# Shaping a nanobody against a PAC domain-containing protein

A lone tryptophan lies among aliphatic side chains, with polar and charged residues nearby, at a site on the target, a PAC domain-containing protein from Methylobacterium.

Target sequence: MDHSDDVVSEAALIAALDASGGVGFWMWDIVNDDARADPVTALLFNISPARSRAGVSLAEILRAVYHEDQAHISQVILDCVQSGGSYTAEYRVQSPEGRLRWLFTRGHFYLDEAGHPTTGRGVVVEISDSKPTRTAFATRDGRTIEDALNKTADLCLSLHNAVSEFGDPRIVALTETLLLEIGKHLADRQRSGPNPSLH

Starting nanobody: QVQLVESGGGMVQPGGSLRLSCAASGFFFHIYSMSWVRRAPGKGPEWVSTITGLRGKANYADSVKGRFTISRDNAKNTLYLQMNSLKPEDTALYYCAAELNSGEYYHWGQGTQVTVSS

Predicted starting complex, target first:
Amino acid sequence: MDHSDDVVSEAALIAALDASGGVGFWMWDIVNDDARADPVTALLFNISPARSRAGVSLAEILRAVYHEDQAHISQVILDCVQSGGSYTAEYRVQSPEGRLRWLFTRGHFYLDEAGHPTTGRGVVVEISDSKPTRTAFATRDGRTIEDALNKTADLCLSLHNAVSEFGDPRIVALTETLLLEIGKHLADRQRSGPNPSLH
Amino acid sequence: QVQLVESGGGMVQPGGSLRLSCAASGFFFHIYSMSWVRRAPGKGPEWVSTITGLRGKANYADSVKGRFTISRDNAKNTLYLQMNSLKPEDTALYYCAAELNSGEYYHWGQGTQVTVSS
């Protein structure tokens, strides 16, 4: 048995970030409050990969969010869950040792036919060294998504949601690879920022 | 600061009813699963019921199923436990708890005493 699955440490996080290119993903069964994530996302939120595979609550995930960012991020997630749809957020997480990291998240929440929330899925990107200054924010998208990269991300999240129901592990793995690649494009955009010059 | 303040306990005869309340403050009540846990004299804690924050899905211990109803009012940041058909074995100190994970609690109240005796 490899103890790395039970460990939350700076070294484990750095190794996971290097392997993934700074991108991870998560899924949330809202009905049962059962959130799960890949090892990168788990470690970013101070959760061992083993616990994340077993499932954790949204409340445990949000405890990693820096205290000044918690109220705003929580409220936007709550609002987005109720209406369904996508949100984008930049916020800080804090390690047990006190180290701050900036994260970018794009998530999508799905409703059943009666309009009740069922599941959520998203990507998480570590962006700590992308810009000299940052302000935490969270915003919900409108009903229509016009940005091509955002649309692509949302379609991939929806595909991941659907193929997980189908349950073929090979198709699920390919979809997760695609999602991480799209996450890298989101990361590049966020790290570069809005620059009207040559880029 | 996080606070959970229980109320509504008291003495009742077997077969009676009580409604417990728990006023929550200092945290985002909506996102937490909330639990009632009880401690009978000379015994360890016993989980009674849990309700999820967003969908309000309730679960109960077998010993109270059908007699107790957990509910929450997210607009008032208040958790409730309606206890019907009370038995002497329901006598306990009842705690409101904000759940971090199954069986793991972020914060506890001080408890409210329920005593069922003839």
């Amino acid at each position: 048995m490899d103890h790395s699955d039970d460990v939350v440490s700076e070294a484990a996080l750095i190794a996971a970030l290097d392997a993934s290119g700074g991108v991870g993903f998560w899924m949330w069964d809202i009905v049962n409050d059962d959130a799960r994530a890949d090892p990168v996302t788990a470690l970013l939120f101070n959760i061992s990969p083993a616990r994340s595979r077993a499932g954790v609550s949204l409340a445990e995930i949000l405890r990693a969010v820096y205290h000044e960012d918690q109220a705003h991020i929580s409220q936007v997630i709550l609002d987005c869950v109720q209406s369904g749809g996508s949100y984008t957020a930049e916020y800080r997480v804090q390690s047990p040792e006190g180290r701050l990291r900036w994260l970018f998240t794009r998530g999508h929440f799905y409703l059943d036919e009666a309009g009740h929330p069922t599941t959520g899925r998203g990507v998480v990107v570590e962006i700590s060294d992308s810009k000299p200054t940052r302000t935490a924010f969270a915003t919900r998208d409108g009903r229509t998504i016009e940005d091509a990269l955002n649309k692509t991300a949302d379609l991939c999240l929806s595909l991941h949601n659907a193929v997980s129901e189908f349950g073929d592990p090979r198709i699920v793995a390919l979809t997760e690879t695609l999602l991480l690649e799209i996450g890298k494009h989101l990361a590049d955009r966020q790290r570069s920022g809005p620059n009207p010059s040559l880029h | 600061q996080v606070q959970l303040v229980e109320s509504g306990g008291g003495m009742v005869q077997p077969g009676g009813s009580l409604r417990l309340s728990c006023a929550a403050s200092g945290f985002f009540f909506h996102i937490y699963s909330m639990s009632w846990v009880r401690r009978a004299p000379g015994k360890g804690p016993e989980w009674v019921s849990t309700i999820t924050g967003l969908r309000g899905k309730a679960n109960y211990a077998d010993s109270v199923k059908g007699r107790f109803t957990i509910s929450r009012d997210n607009a008032k940041n208040t958790l409730y436990l309606q206890m019907n058909s009370l038995k002497p074995e329901d006598t306990a100190l009842y705690y409101c708890a904000a759940e971090l994970n199954s069986g793991e609690y972020y914060h506890w109240g001080q408890g409210t005493q329920v005593t069922v005796s003839s």

All structures and all shifts in binding are computed, and none has been checked by experiment. Numbering runs sequentially along each chain, not by an antibody scheme. Every replacement is in the binder, and each mutant is compared with the template, the best design so far.

## 1. N101D and E104L

What happens when CDR3's negative charge moves? Binder Asn101 hydrogen-bonds to target Glu60 and the Ser57 backbone, while binder Glu104 forms a salt bridge with target Arg51.

Result: The pair is predicted to impair binding severely, and no reliable pose emerges. Repulsion from target Glu60 and loss of the salt bridge may both contribute.

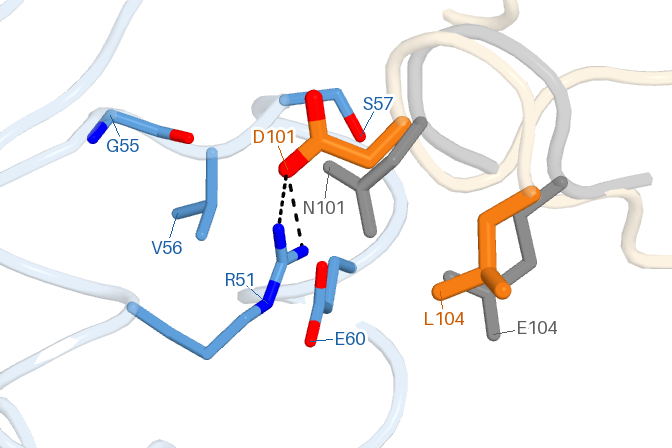
N101D and E104L, with old side chains gray and new ones orange, near target Arg51, Ser57 and Glu60 in blue. Throughout, dashed lines are the polar contacts of just the one model drawn; the text follows the consensus of the predictions, so the two can differ.

## 2. K57S and Y106D

How do serine in CDR2 and aspartate in CDR3 fare? Binder Lys57 rests on target Val31 and hydrogen-bonds to Asn32; binder Tyr106 has no lasting contact.

Result: This mutant is predicted to diminish binding sharply and cannot be placed with confidence. Losing the lysine's contacts is a plausible cause, though the aspartate may share the blame.

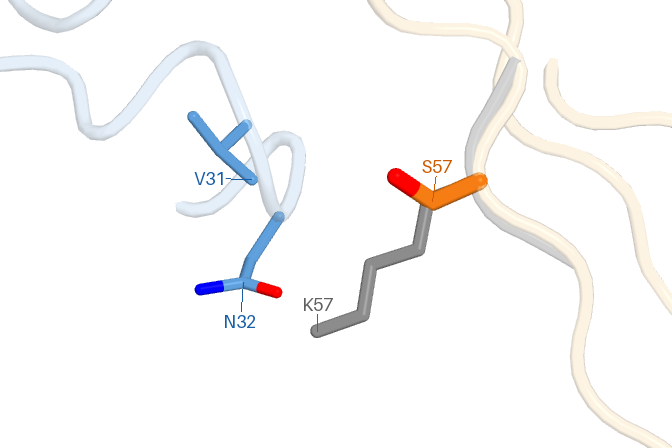
K57S, laid onto the template's pose, beside target Val31 and Asn32.

## 3. R55H and L100Q

What follows from changing two broadly contacting residues? Binder Arg55 touches target Ile30, Val31, His116 and Pro117, bonding to the proline's backbone. Binder Leu100 lies against target Ala59, Glu60 and Arg63, and its backbone bonds to Ser57.

Result: Together they are predicted to impair binding greatly. With no dependable pose, the cause cannot be assigned to either replacement.

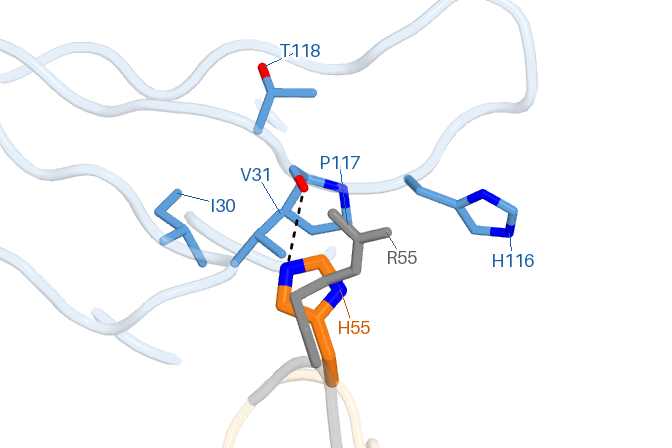
R55H near target Ile30, Val31, His116 and Pro117.

## 4. I31A and Y106K

What do alanine in CDR1 and lysine in CDR3 do? Binder Ile31 nestles against target Leu58, Leu62 and Leu78, whereas binder Tyr106 has no regular partner.

Result: The replacements are predicted to diminish binding steeply, leaving the pose uncertain. Alanine may be too short to cover the leucines, although its effect is not isolated.

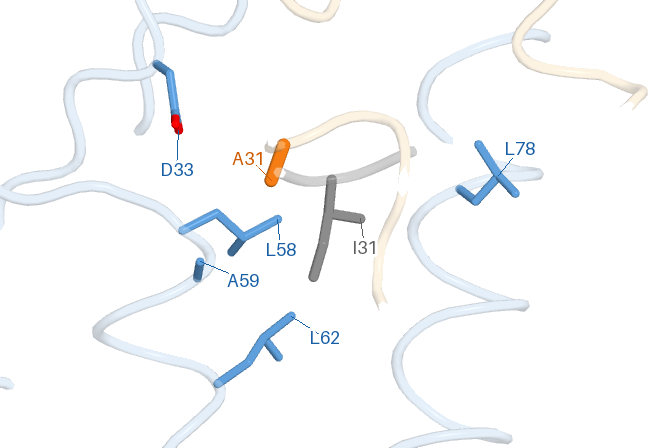
I31A facing target Leu58, Leu62 and Leu78.

## 5. H30F, R55G and L100E

What if all three CDRs change at once? Binder His30 touches target Leu78, binder Arg55 spans target Ile30, Val31, His116 and Pro117, and binder Leu100 meets target Ala59, Glu60 and Arg63.

Result: The trio is predicted to improve binding and becomes the template. Binder Phe30 covers target Ser74, Ile77 and Leu78, the glycine makes no stable contact, and the glutamate keeps only the backbone bond to target Ser57.

Elsewhere, binder Ile31 reaches target Ala59 and binder Thr52 bonds to the target's Val31 backbone, while the links to target Asn32 and Arg51 from binder Lys57 and Glu104 lapse. The loops may settle more comfortably, but no single replacement can take the credit.

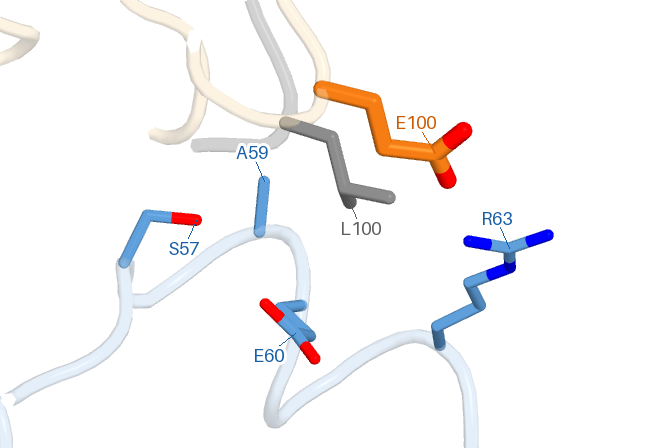
L100E beside target Ser57, Ala59, Glu60 and Arg63.

## 6. F28P, L54F and N101L

How does this nonpolar set compare? Binder Phe28 lies on target Ala71, Ser74 and Gln75, binder Leu54 touches target Ile30 and Val81, and binder Asn101 bonds to target Glu60.

Result: It is predicted to impair binding. The new phenylalanine adds target Trp28 and Leu78, but proline only grazes Ser74 and leucine meets Glu60 without a hydrogen bond. Those losses probably outweigh the added packing.

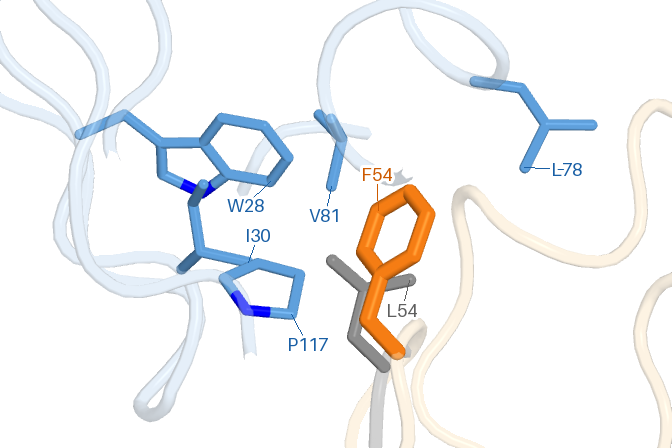
L54F among target Trp28, Ile30, Leu78 and Val81.

## 7. S33K

What does a positive charge do here? Binder Ser33 only brushes target Asp33.

Result: Predicted binding is essentially unchanged, so the template stays. Lysine leans on target Asp33 without forming a salt bridge. Binder Lys57 regains its bond to target Asn32, perhaps offsetting binder Thr52's lost contacts with target Val31 and Asp33.

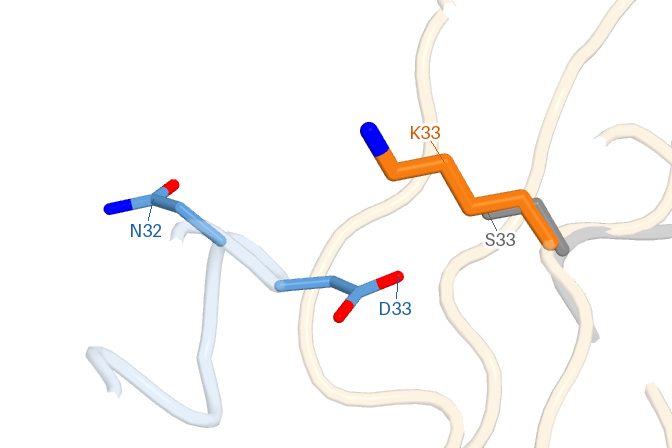
S33K next to target Asn32 and Asp33.

## 8. F28I, F30M and G56V

What comes of exchanging two rings and a glycine for aliphatic side chains? Binder Phe28 and Phe30 together cover target Ala71, Ser74, Gln75, Ile77 and Leu78; binder Gly56 skims target Val31.

Result: The combination is predicted to diminish binding greatly. Isoleucine shifts to target Gln70 and Ala71, methionine misses Ile77, and valine presses on Val31. Binder Thr52 loses its bond to the target backbone and binder Leu54 leaves target Ile30, suggesting that both loops fit less well.

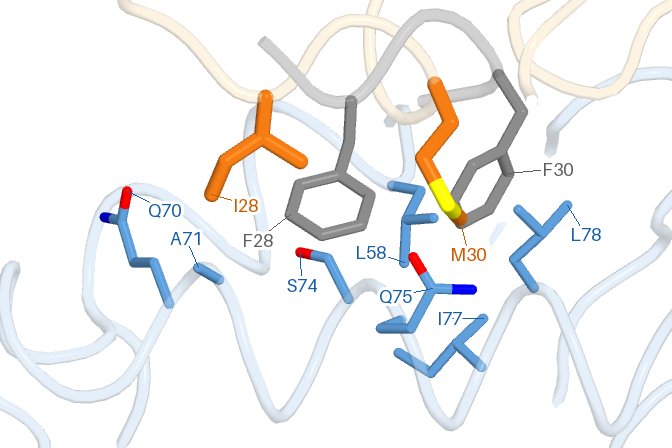
F30M and F28I along target Gln70, Ala71, Ser74, Ile77 and Leu78.

## 9. F30H and S102R

What happens when histidine returns and CDR3 takes an arginine? Binder Phe30 sits against target Ser74, Ile77 and Leu78, while binder Ser102 has no persistent contact.

Result: This pair is predicted to boost binding and is carried forward. Histidine hydrogen-bonds to target Ser74's side chain and backbone while still touching Leu78; arginine finds no steady partner. Binder Phe28 adds target Gln70, and binder Lys57 re-engages target Val31 and Asn32. A polar ring plausibly suits the serine, though neither replacement is tested alone.

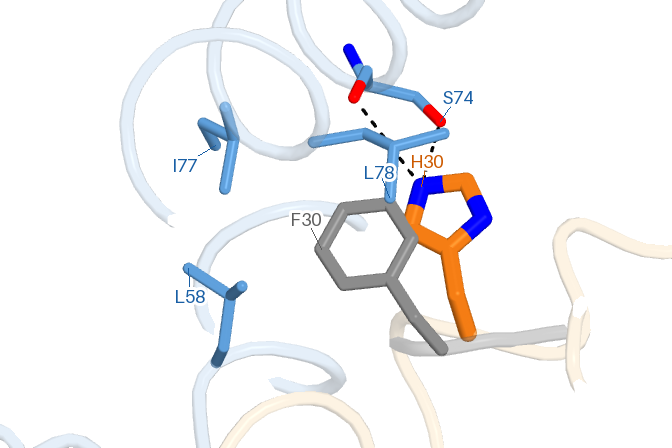
F30H near target Ser74, Ile77 and Leu78.

## 10. I31Y

How does the leucine patch respond to tyrosine? Binder Ile31 contacts target Leu58, Ala59 and Leu62.

Result: Tyrosine is predicted to impair binding. It bonds to the backbone of target Ser74 and Leu78, and binder Arg102 gains a salt bridge to target Asp34. However, binder Phe28 and His30 each lose an interaction with target Ser74, so the larger ring may displace its neighbours.

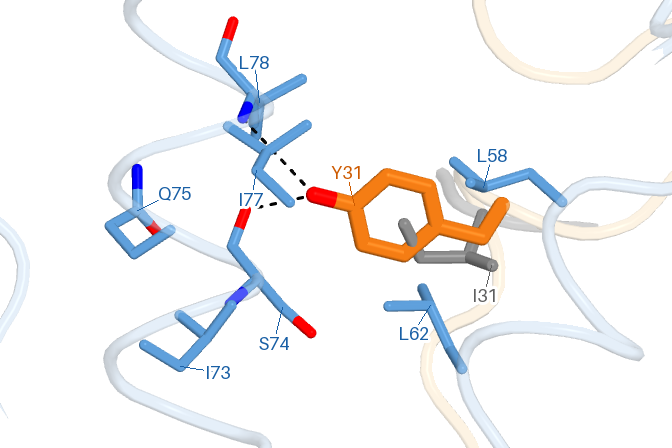
I31Y among target Leu58, Leu62, Ser74 and Leu78.

## 11. F28Y

Does an added hydroxyl matter? Binder Phe28 rests on target Gln70, Ala71 and Ser74.

Result: Binding is predicted to stay about level, and the template keeps phenylalanine. Tyrosine retains those contacts, reaches target Leu62 and bonds to the Ala71 backbone. The new bond may merely repay the cost of taking the hydroxyl out of water.

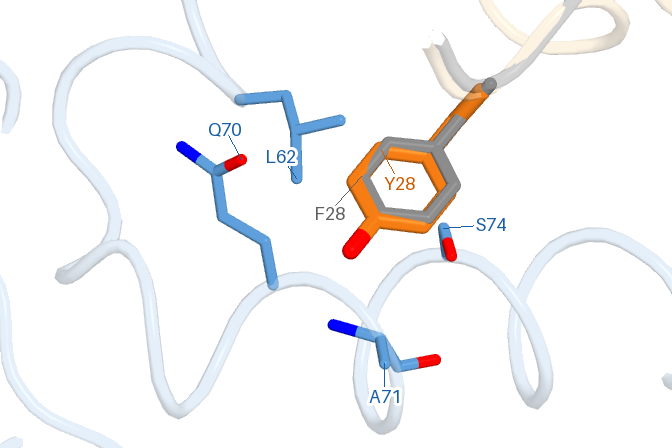
F28Y against target Leu62, Gln70, Ala71 and Ser74.

## 12. H30W, T52Y and L54I

What do two large aromatics and a leucine isomer bring? Binder His30 bonds to target Ser74, and binder Leu54 touches target Val81. Binder Thr52 bonds to the target's Val31 backbone and contacts Asn32 and Asp33.

Result: These replacements are predicted to diminish binding. Tryptophan adds target Leu58 and isoleucine adds Ile30 and Pro117, but neither aromatic keeps its predecessor's hydrogen bonding. Extra packing seems a poor trade for it.

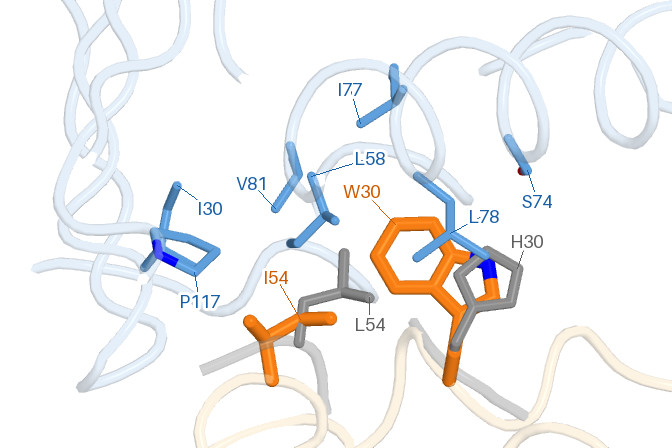
L54I and H30W near target Ile30, Leu58, Ser74 and Val81.

## 13. G55D

What happens when this glycine acquires an acidic side chain? Binder Gly55 makes only glancing contact with target Ile30 and Val31.

Result: Aspartate is predicted to impair binding drastically, and no trustworthy pose remains. A negative charge may sit badly beside these nonpolar residues, or the loop may now rely on glycine's flexibility.

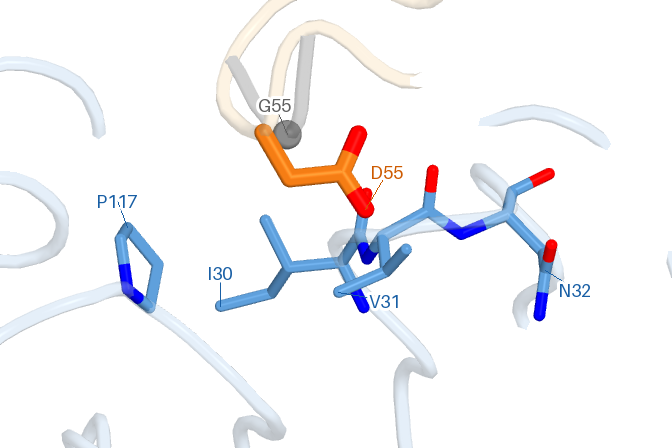
G55D, laid onto the template's pose, beside target Ile30, Val31 and Pro117.

## 14. I31L

Does the side chain's branch point matter? Binder Ile31 fits against target Leu58, Ala59 and Leu62.

Result: Moving the branch is predicted to diminish binding. Leucine keeps target Leu58 but trades the others for Ser74, Ile77 and Leu78. Binder His30 loses its bond to the target's Ser74 backbone, and binder Asn101 its bond to target Glu60. Shape apparently counts as well as hydrophobicity.

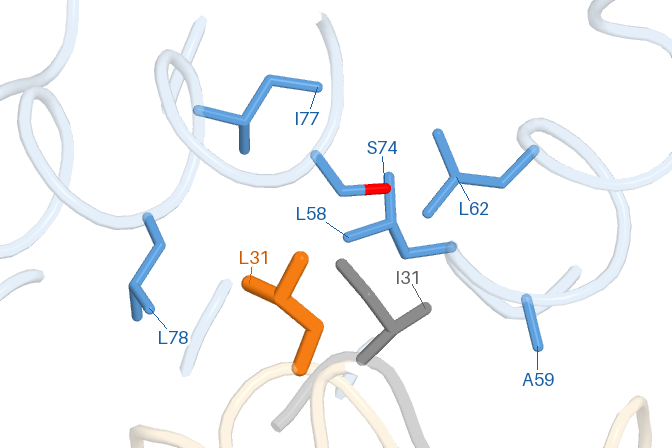
I31L among target Leu58, Ala59, Leu62 and Leu78.

## 15. T52K

How does lysine fare near a target aspartate? Binder Thr52 lies against target Asn32 and Asp33 and bonds to the Val31 backbone.

Result: The replacement is predicted to impair binding heavily. Lysine touches only target Asn32, binder Leu54 leaves target Val81, and binder His30 loses its bond to the target backbone. The long side chain probably cannot fit where threonine does.

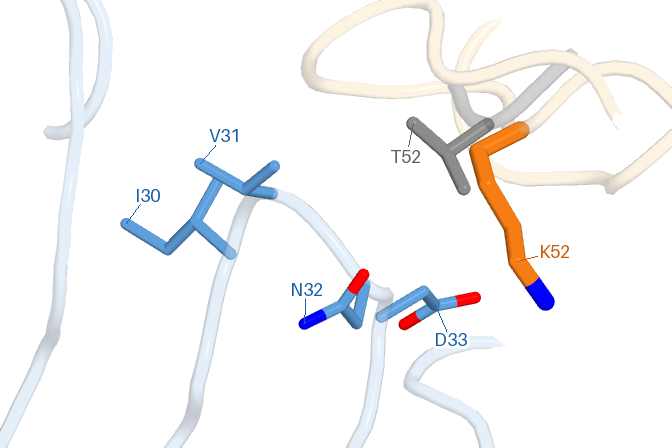
T52K beside target Val31, Asn32 and Asp33.

## 16. I31W, T52F and N101Y

What if each CDR receives an aromatic ring? Binder Ile31 touches target Leu58, Ala59 and Leu62, while binder Thr52 and Asn101 bond to the target's Val31 backbone and Glu60, respectively.

Result: The mutant is predicted to diminish binding. Tryptophan bonds to target Ser74 but leaves Leu58, and the other rings offer only packing where there were hydrogen bonds. Any of these changes could be responsible.

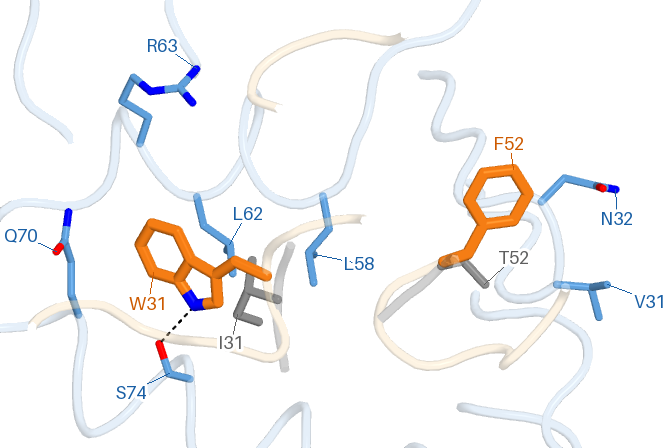
I31W and T52F near target Val31, Asn32, Leu62 and Ser74.

## 17. Y106V

What does a smaller residue do at the end of CDR3? Binder Tyr106 has no sustained contact with the target.

Result: Valine is predicted to improve binding and joins the template. It has no sustained contact either, so the interface contacts do not explain the gain.

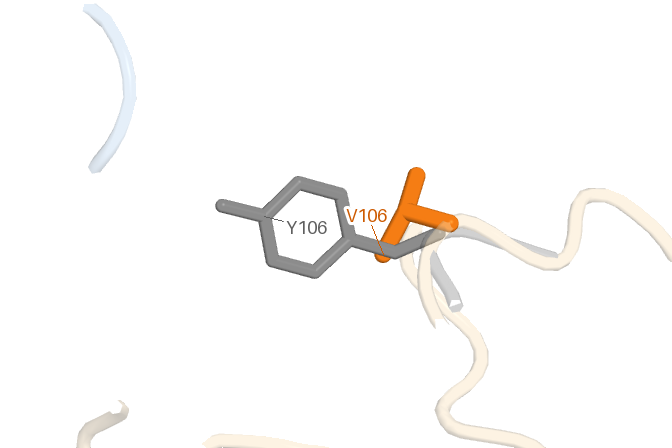
Y106V, with no target residue close enough to draw.

## 18. E100Q

What changes when an acid becomes an amide? Binder Glu100 forms a salt bridge with target Arg63, lies against Ala59 and Glu60, and bonds through its backbone to Ser57.

Result: Glutamine is predicted to boost binding and is kept. It hydrogen-bonds to the target's Ala59 backbone and to Glu60's backbone and side chain, while still touching Arg63. Binder Asn101 gains a bond to target Ser57, and binder Arg102 to the target's Gly55 backbone. Relieving repulsion from target Glu60 and bonding to it likely outweighs the lost salt bridge.

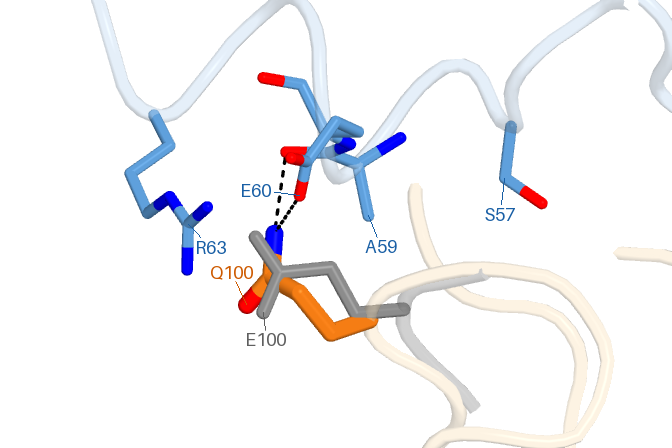
E100Q beside target Ser57, Ala59, Glu60 and Arg63.

## The best design

Mutant 18 ranks highest. It differs from the start by R55G, L100Q, S102R and Y106V, which together are predicted to improve binding greatly.

Final sequence: QVQLVESGGGMVQPGGSLRLSCAASGFFFHIYSMSWVRRAPGKGPEWVSTITGLGGKANYADSVKGRFTISRDNAKNTLYLQMNSLKPEDTALYYCAAEQNRGEYVHWGQGTQVTVSS

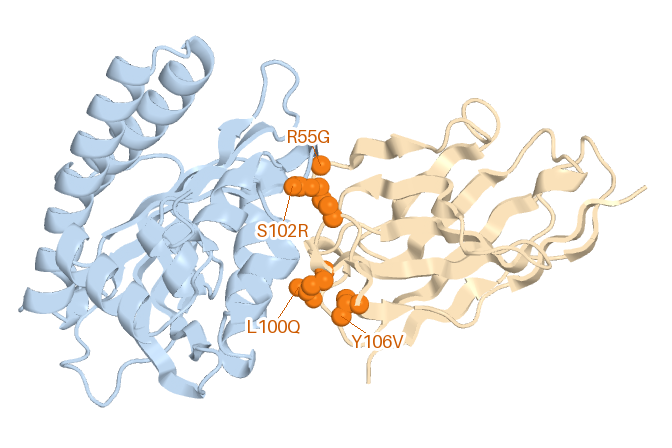
The whole final complex, with the target pale blue, the binder pale orange and side chains that differ from the start as orange spheres.

## What this target wants

In CDR1, the predictions favor phenylalanine or tyrosine at binder position 28, lying along target Gln70, Ala71 and Ser74. They favor histidine at binder position 30, where it bonds to target Ser74. Binder Ile31 covers target Leu58, Ala59 and Leu62, and outranks both leucine and tyrosine.

In CDR2, the preferred arrangement has a small polar residue, binder Thr52, bonding to the target's Val31 backbone. Binder Leu54 rests on target Leu78 and Val81, binder Lys57 reaches target Asn32, and glycine occupies binder position 55.

In CDR3, the predictions favor neutral amides, binder Gln100 and Asn101, bonding along target Ser57 to Glu60. Binder Arg102 reaches the backbone of target Ala54 and Gly55, and valine outranks tyrosine at binder position 106 for reasons that remain unclear.

The predictions argue against lysine at binder position 52 and aspartate at 55, and less directly against large rings at 52 or aspartate at 101. Mutants that trade hydrogen bonds for bulk generally rank lower, even when they touch more of the target.